# Mutating a nanobody against a metal ABC transporter ATPase

The starting design is a nanobody that lies across the strands of a Burkholderiaceae metal ABC transporter ATPase, whose sequence here may represent a single domain.

Target: MGVGMQIAYLGFAGSAALEAEAGAQLVRLDRFRALISGCHLAIEALHTGNGRRAYDVRLDLITRGNELRPVQRCVGEDAKEAMCRAFTEAERALLALQNGQGKGTAATSPALEPGPHAHH

Starting nanobody: QLQLQESGPGLVKPSETLSLTCTVSGGSGISSSYYSGWIRQPPGKGLEWIGHIFYNGGRFYEPSLENRVTISVDTSKNQFSLKLSSVTAADTAVYYCARFDHSRPEYHRGQGTLVTVSS

Predicted complex (target, then binder):
């Protein structure tokens, strides 16, 4: 596997099942190893007002130029399902880039584009 | 309007510690809705991610720098910082602080500050 991953659990301890799911999801990104060297996965437990637990899953891709590109966050009551959606978003963005589709401007760039200096 | 501003010494001697502070003003300040972090651009090279930190404690660092880098946050001052120890000439770069937004997704960075490592 040519794509590395670091995981952070916030507000809960994680589990072996979540570690295994994250590893399985990471395999989906291996075919894009020419574009990225790694990713960061953060899973945060949220407490809703009605006592139900939700999970906020954030994924960042690390390009071969060592830039961090955020992926659309995914929230759900099932952490594995939200994680799967986050990797689906990453895969779609990477597939589009690999197929030679255009890149956006710095302010509205796809998740795979390097970010510009700030202007919002 | 969101502003990020780097501050710190522009010249650091080899083997010493590079130390920078980013002050966040405008917008919503530092919160759990964003990651905060640092990137740099060495002369003639592309941008390099250094690391980031959640408002509430999670930290990710570039593996090749992990043993030398610390990112910390002071929420009372809306500031976060970078310390990079044992610097060499290879650490000369323009350093940018940045905020990473996962809802659009995009990031914003400051104007950047050149740090030169020289004896």
């Amino acid at each position: 596997m040519g794509v590395g991953m670091q995981i952070a659990y916030l507000g809960f301890a994680g589990s072996a099942a979540l570690e295994a799911e994250a590893g399985a999801q990471l395999v989906r990104l291996d075919r894009f190893r020419a574009l990225i060297s790694g990713c960061h996965l953060a899973i945060e437990a949220l407490h809703t007002g009605n006592g139900r637990r939700a999970y906020d899953v954030r994924l960042d891709l690390i390009t071969r130029g060592n830039e961090l590109r955020p992926v659309q966050r995914c929230v759900g009551e099932d952490a594995k399902e939200a994680m799967c959606r986050a990797f689906t978003e990453a895969e779609r963005a990477l597939l589009a880039l690999q197929n030679g589709q255009g890149k956006g401007t710095a302010a509205t760039s796809p998740a795979l584009e390097p970010g510009p200096h700030a202007h919002h | 309007q969101l502003q990020l501003q780097e501050s710190g010494p522009g010249l650091v001697k080899p083997s010493e510690t590079l130390s920078l502070t980013c002050t966040v003003s405008g917008g919503s300040g530092i919160s759990s809705s964003y990651y905060s972090g640092w990137i740099r651009q060495p002369p003639g090279k592309g941008l390099e991610w250094i690391g980031h930190i959640f408002y509430n404690g999670g930290r990710f660092y570039e593996p090749s720098l992990e043993n030398r880098v610390t990112i910390s946050v002071d929420t009372s001052k809306n500031q976060f910082s970078l310390k990079l120890s044992s610097v060499t000439a290879a650490d000369t770069a323009v350093y940018y602080c940045a905020r990473f937004d996962h809802s659009r997704p995009e990031y914003h960075r400051g104007q950047g500050t050149l740090v030169t490592v020289s004896s």

All structures and binding changes here are a computational model's predictions, not observations. Numbering runs sequentially along each chain, without an antibody scheme.

In CDR3, H102 rests against target R58, D60 and P70, hydrogen-bonds to D60 and pairs its backbone with that of R73. In CDR1, S32 and Y35 also meet target R58. In CDR2, F54 and F60 cover a patch around target A8, L10 and A42. Framework W49 lies against target H40 and L68 and forms a backbone hydrogen bond with N66.

Each candidate is built on, and compared with, the best design so far, called the reference.

## H102->F

Binder H102 hydrogen-bonds to target D60 and R73. What happens with phenylalanine's ring in its place?

Prediction: The mutation is predicted to weaken binding greatly, and no reliable pose emerges. Phenylalanine has no ring nitrogens, so losing the bond to target D60 is a likely cause.

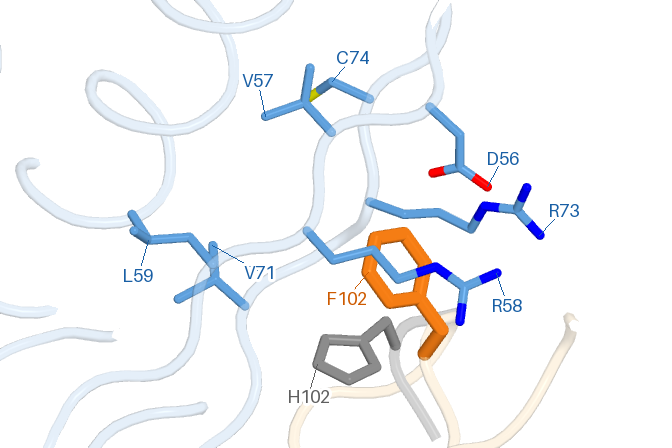
H102->F overlaid on the earlier pose near target R58, V71 and R73, with the old side chain gray, the new one orange and target residues blue. Each close-up shows one of several predicted models, with close polar atoms joined by dashes; the description keeps to bonds found in a majority of the models.

## N56->T

N56, in CDR2, has no stable contact with the target. How does threonine fare there?

Prediction: This candidate is expected to be a stronger binder and becomes the reference. T56 hydrogen-bonds to target E44. The pose shifts, so that binder Y35 bonds to target D60 and framework L47 meets target I62 and N66, while binder F60 leaves target Q6 and H40. The added polar contacts may explain the gain.

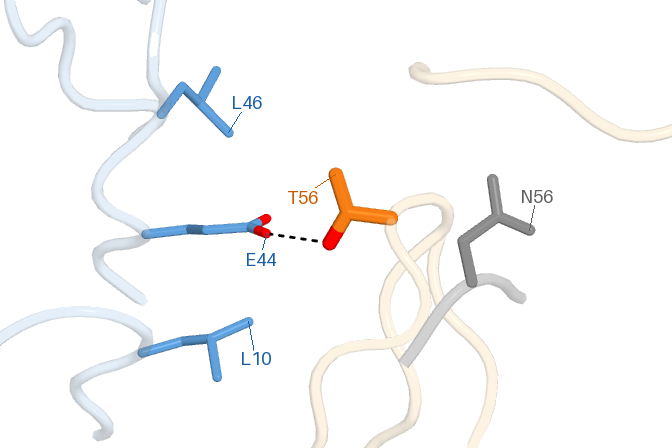
N56->T near target L10, E44 and L46, with the old binder overlaid on the new pose.

## H102->R

Binder H102 still sits among target R58, D60, P70 and R73. What does a longer, positively charged arginine do?

Prediction: It underperforms badly in silico. R102 reaches target E44 and D56 instead, forming salt bridges in a shifted pose. These apparently cannot replace histidine's bonds to target D60 and R73.

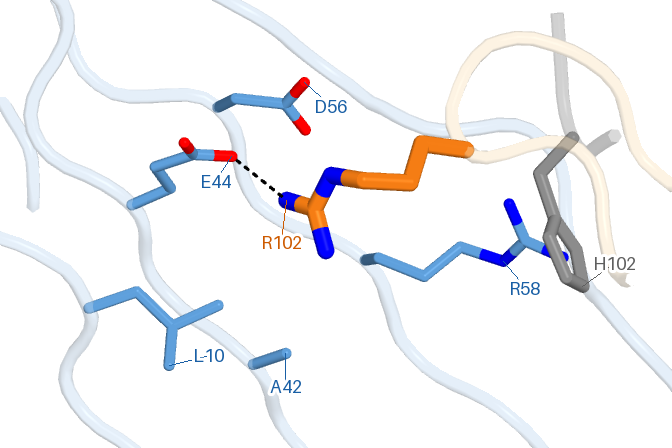
H102->R near target E44, D56 and R58, with the old binder overlaid on the new pose.

## F100->R/S103->T

In CDR3, F100 lies against target D60 and L68, and S103 grazes target Q72. How do arginine and threonine compare?

Prediction: The predicted effect is strongly negative, and the binder cannot be placed with confidence. Putting a charge against hydrophobic target L68 is a plausible cause, though neither mutation is tested alone.

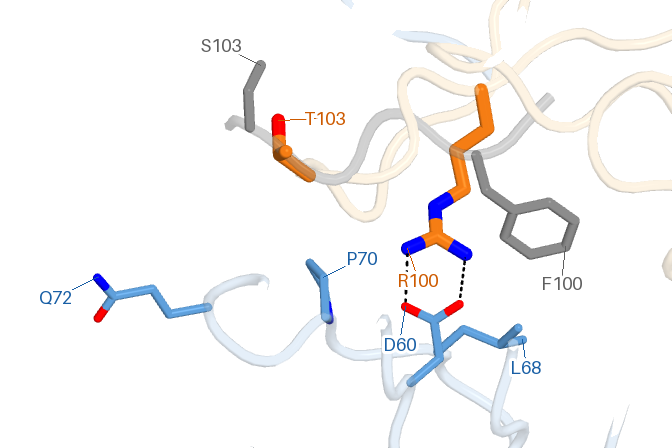
F100->R/S103->T with target D60, L68, P70 and Q72.

## S32->D/P105->G

S32 in CDR1 makes a backbone hydrogen bond to target R58, while P105 in CDR3 rests on target P70 and V71. What follows from aspartate and glycine at these positions?

Prediction: A much weaker binder is expected. D32 keeps the backbone bond, but G105 only brushes the target and the pose moves. Losing proline's rigidity and nonpolar surface may be responsible, although the aspartate could contribute.

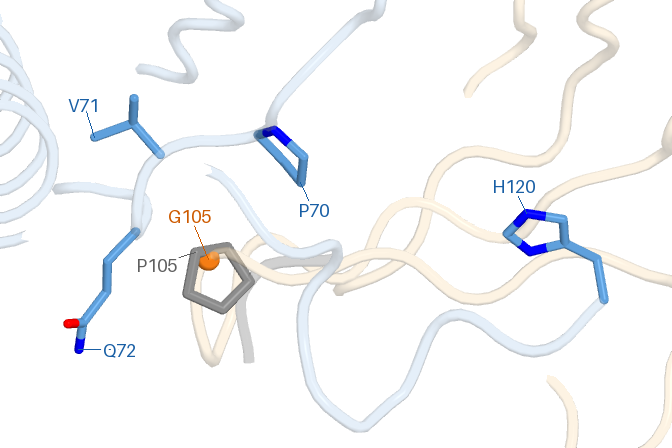
P105->G with target P70, V71 and Q72.

## R104->V

R104, in CDR3, makes no lasting target contact. Does a small, branched valine change anything?

Prediction: The mutation is predicted to weaken binding sharply. V104 makes no lasting contact either, but the pose shifts and binder L47 leaves target I62, N66 and L68. Contacts at position 104 do not explain the result, and an altered loop shape is one possibility.

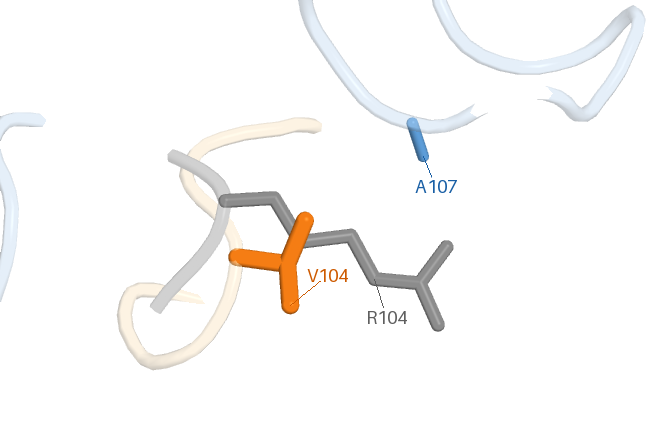
R104->V with target A107.

## Y107->Q

Y107, in CDR3, leans on target L68 and P70 and has a backbone hydrogen bond to target S109. How does glutamine perform?

Prediction: The candidate underperforms by a wide margin in silico. Q107 merely skims target L68 in a shifted pose. Glutamine probably cannot cover this nonpolar patch as a broad ring does.

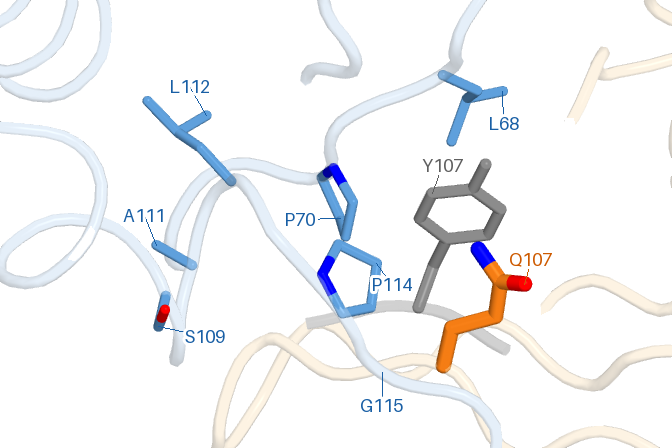
Y107->Q with target L68, P70 and S109.

## F60->A

In the reference, F60 of CDR2 sits against target A8. What is the effect of trimming it to alanine?

Prediction: This is expected to be a far weaker binder, with no dependable pose. Target A8 is small, so a large binder side chain is probably needed to fill the space above it.

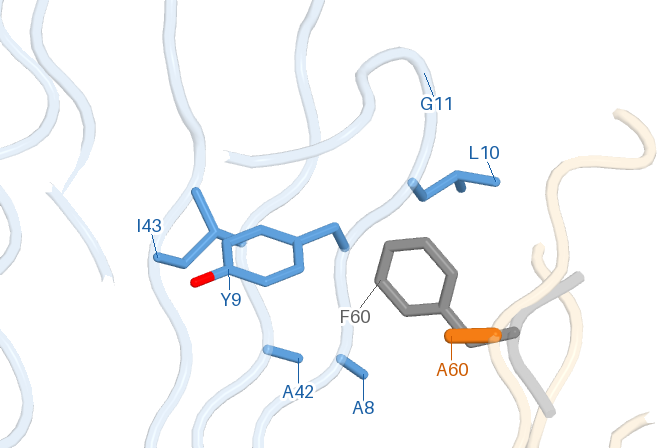
F60->A overlaid on the earlier pose near target A8, L10 and A42.

## S33->D/F100->Y

S33 in CDR1 lightly touches target R58 and R73, and F100 in CDR3 contacts target D60 and L68. What comes of adding a negative charge and a ring hydroxyl?

Prediction: The pair is predicted to strengthen binding and joins T56 in the reference. D33 forms a salt bridge with target R73 and a backbone hydrogen bond to R58, while binder Y100 covers target L68 and P70. As the pose adjusts, binder F60 regains target H40, and binder Y35 loses its bond to target D60. An acid beside two arginines is a plausible benefit, but the credit cannot be divided between the mutations.

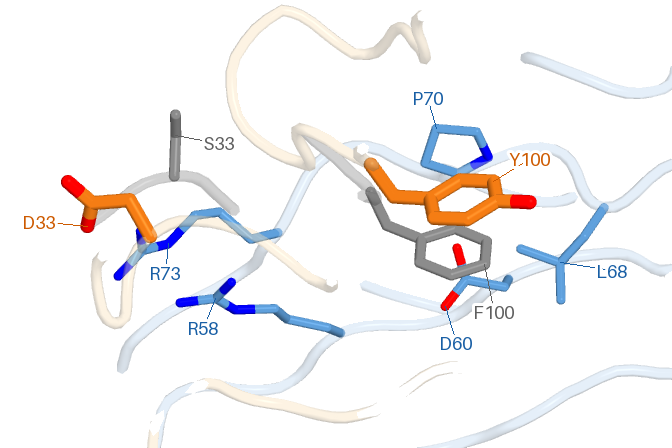
S33->D/F100->Y with target R58, D60, L68, P70 and R73.

## Y61->H/H102->E

Y61 in CDR2 has a backbone hydrogen bond to target Q6, and binder H102 retains its bonds to target D60 and R73. How do histidine and glutamate, respectively, fare?

Prediction: The predicted effect is large and negative, and no trustworthy pose results. Glutamate would probably repel target D60, though a cost from Y61->H is not excluded.

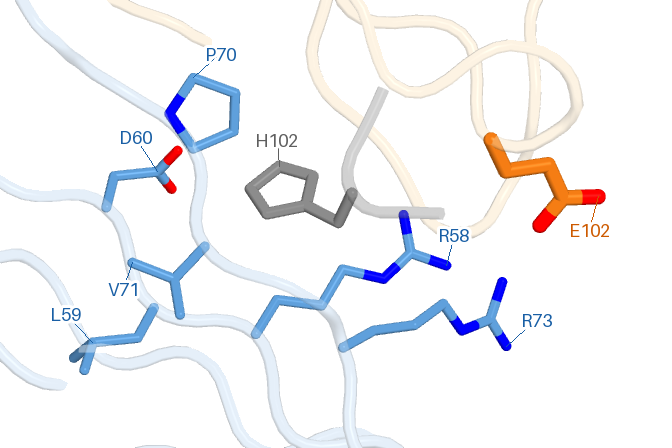
H102->E overlaid on the earlier pose near target R58, D60 and R73.

## S103->R

S103 in CDR3 only just reaches target Q72 and R73. What does arginine's extra length bring?

Prediction: The candidate is expected to be a weaker binder. R103 gains a backbone hydrogen bond to target Q72 and lies against R73, but binder D33 loses its salt bridge. The new positive charge may disturb a pairing worth more than the added contacts.

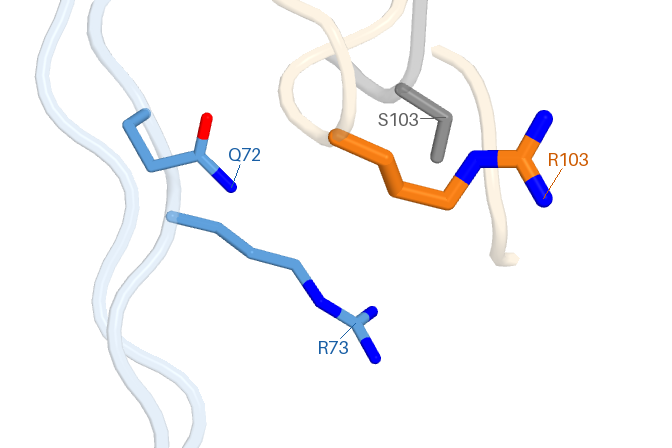
S103->R with target Q72 and R73.

## H102->R/S103->L

Binder H102 bonds to target D60 and R73, while its neighbour S103 grazes target Q72 and R73. How does arginine behave with leucine beside it?

Prediction: The pair underperforms severely in silico and yields no convincing pose. This fits the earlier result for H102->R alone, while leucine's share is unknown.

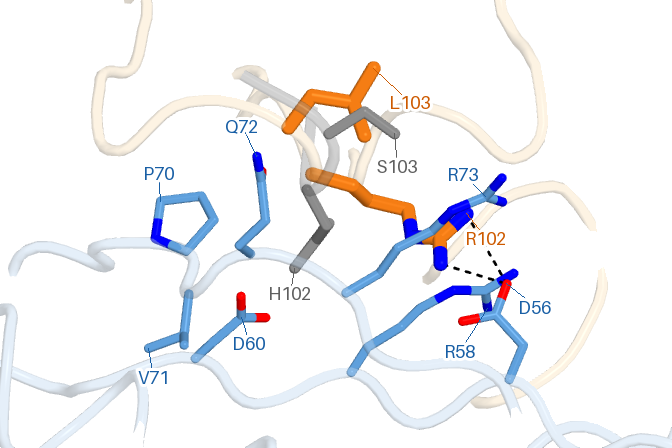
H102->R/S103->L with target R58, D60, Q72 and R73.

## Y61->F

Binder Y61 meets target Q6 through a backbone hydrogen bond. Does removing its hydroxyl matter?

Prediction: The predicted effect is about neutral, and the reference keeps Y61. F61 makes the same backbone bond, suggesting that the hydroxyl contributes little.

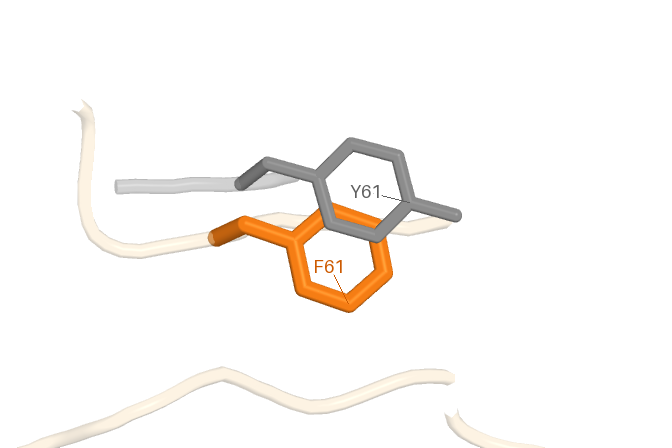
Y61->F, with no target residue close enough to draw.

## R59->A

R59, in CDR2, has no persistent partner on the target. What happens when it shrinks to alanine?

Prediction: The candidate outperforms the reference in silico and replaces it. A59 has no persistent partner either, so contacts do not explain the gain. Removing a long, charged side chain might help the neighbouring binder F60 settle.

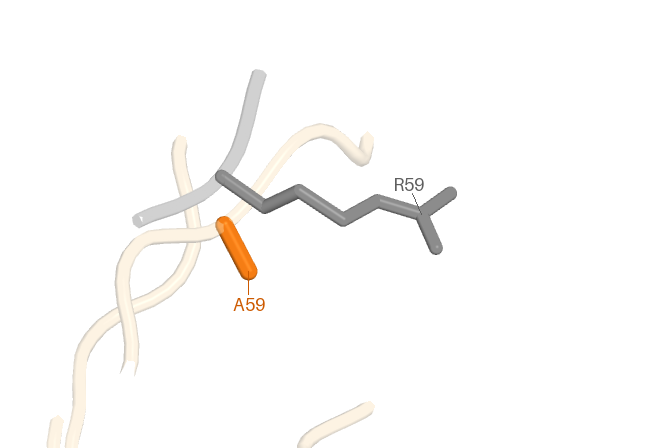
R59->A, with no target residue near enough to show.

## Y107->Q

In the current reference, binder Y107 hydrogen-bonds to target E67. How does glutamine do in this setting?

Prediction: It is again predicted to weaken binding greatly. Q107 bonds to the backbone of target L68 instead, and binder H52 gains contact with that leucine. A loss in both settings suggests that tyrosine's size and ring matter beyond simply offering a hydrogen bond.

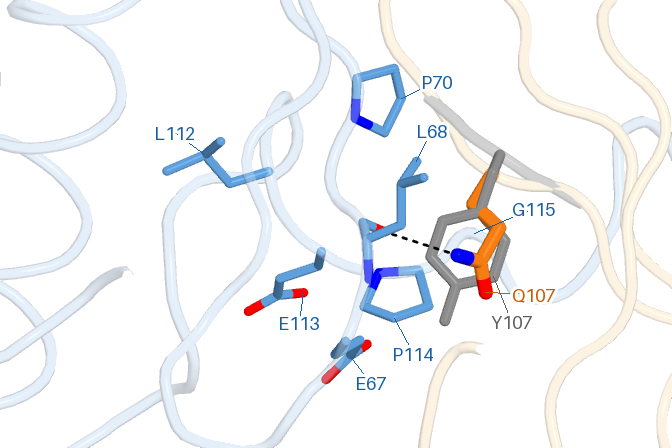
Y107->Q with target E67, L68 and P70.

## Y34->H

Y34, in CDR1, makes glancing contact with target R58. What does a smaller, more polar ring do?

Prediction: The predicted effect is negative. H34 touches target R58 just as lightly, while binder Y100 loses contact with target P70. Tyrosine may therefore act indirectly, by supporting CDR3.

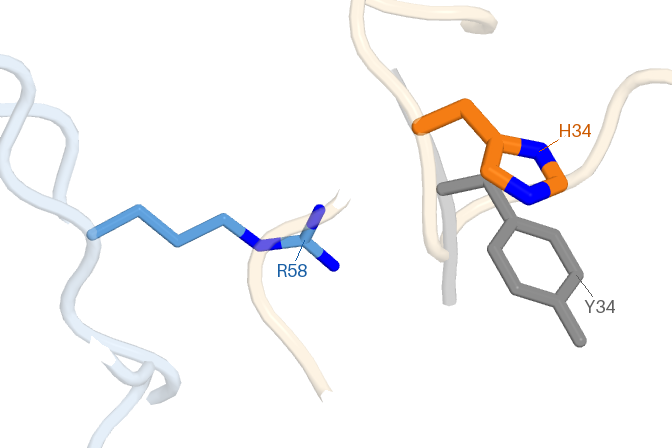
Y34->H with target R58.

## D33->T/R104->H

Binder D33 has a salt bridge with target R73 and a backbone bond to R58, while binder R104 brushes target Q72. How do threonine and histidine compare?

Prediction: A weaker binder is expected. T33 keeps the backbone bond but loses the salt bridge, and H104 remains peripheral. The missing charge pair is a likely cause, although position 104 was itself sensitive to valine.

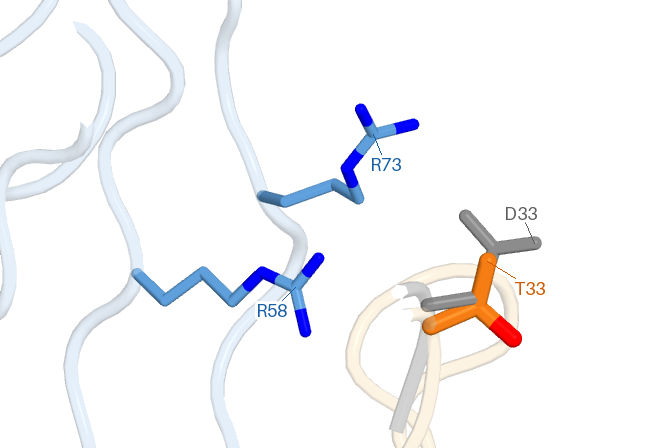
D33->T with target R58 and R73.

## The final design: S33->D/N56->T/R59->A/F100->Y

The best design carries these four mutations. It has a confidently modelled interface and is expected to be a much stronger binder than the starting nanobody.

Final nanobody: QLQLQESGPGLVKPSETLSLTCTVSGGSGISSDYYSGWIRQPPGKGLEWIGHIFYTGGAFYEPSLENRVTISVDTSKNQFSLKLSSVTAADTAVYYCARYDHSRPEYHRGQGTLVTVSS

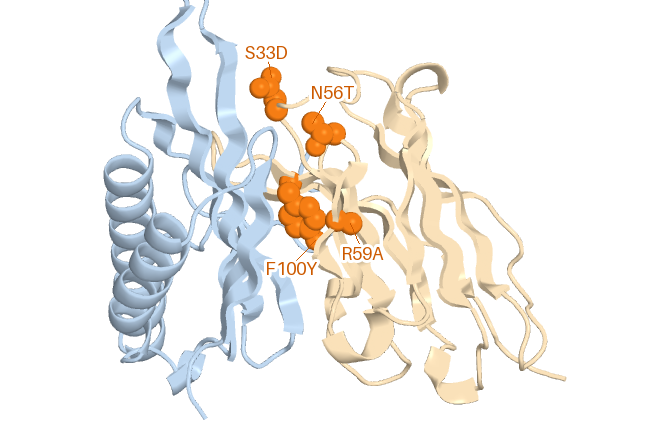
The whole final complex, with the target pale blue, the binder pale orange and side chains that differ from the start as orange spheres.

## What this target wants from a binder

The predictions favor histidine at binder position 102, where it fits among target R58, D60, P70 and R73 and hydrogen-bonds through both side chain and backbone. Nearby, they favor aspartate at 33: both candidates that lose its salt bridge to target R73 underperform, though neither isolates that bond.

Around this polar centre, the favored side chains are mostly rings. Binder F60 covers target A8 alongside binder F54, while binder W49 and Y100 cover target L68. Tyrosine is preferred to glutamine at 107, and binder P105 rests on target P70 and V71. Threonine at 56 and alanine at 59 are also favored, although neither holds a steady contact in the final model.

The predictions argue against replacing binder H102, shrinking F60 or placing arginine at 103 beside target R73. From paired mutations only, they also caution against arginine at 100 and glycine at 105. Finally, they favor keeping binder Y34 and R104, which shows that a residue with little direct contact is not necessarily free to change.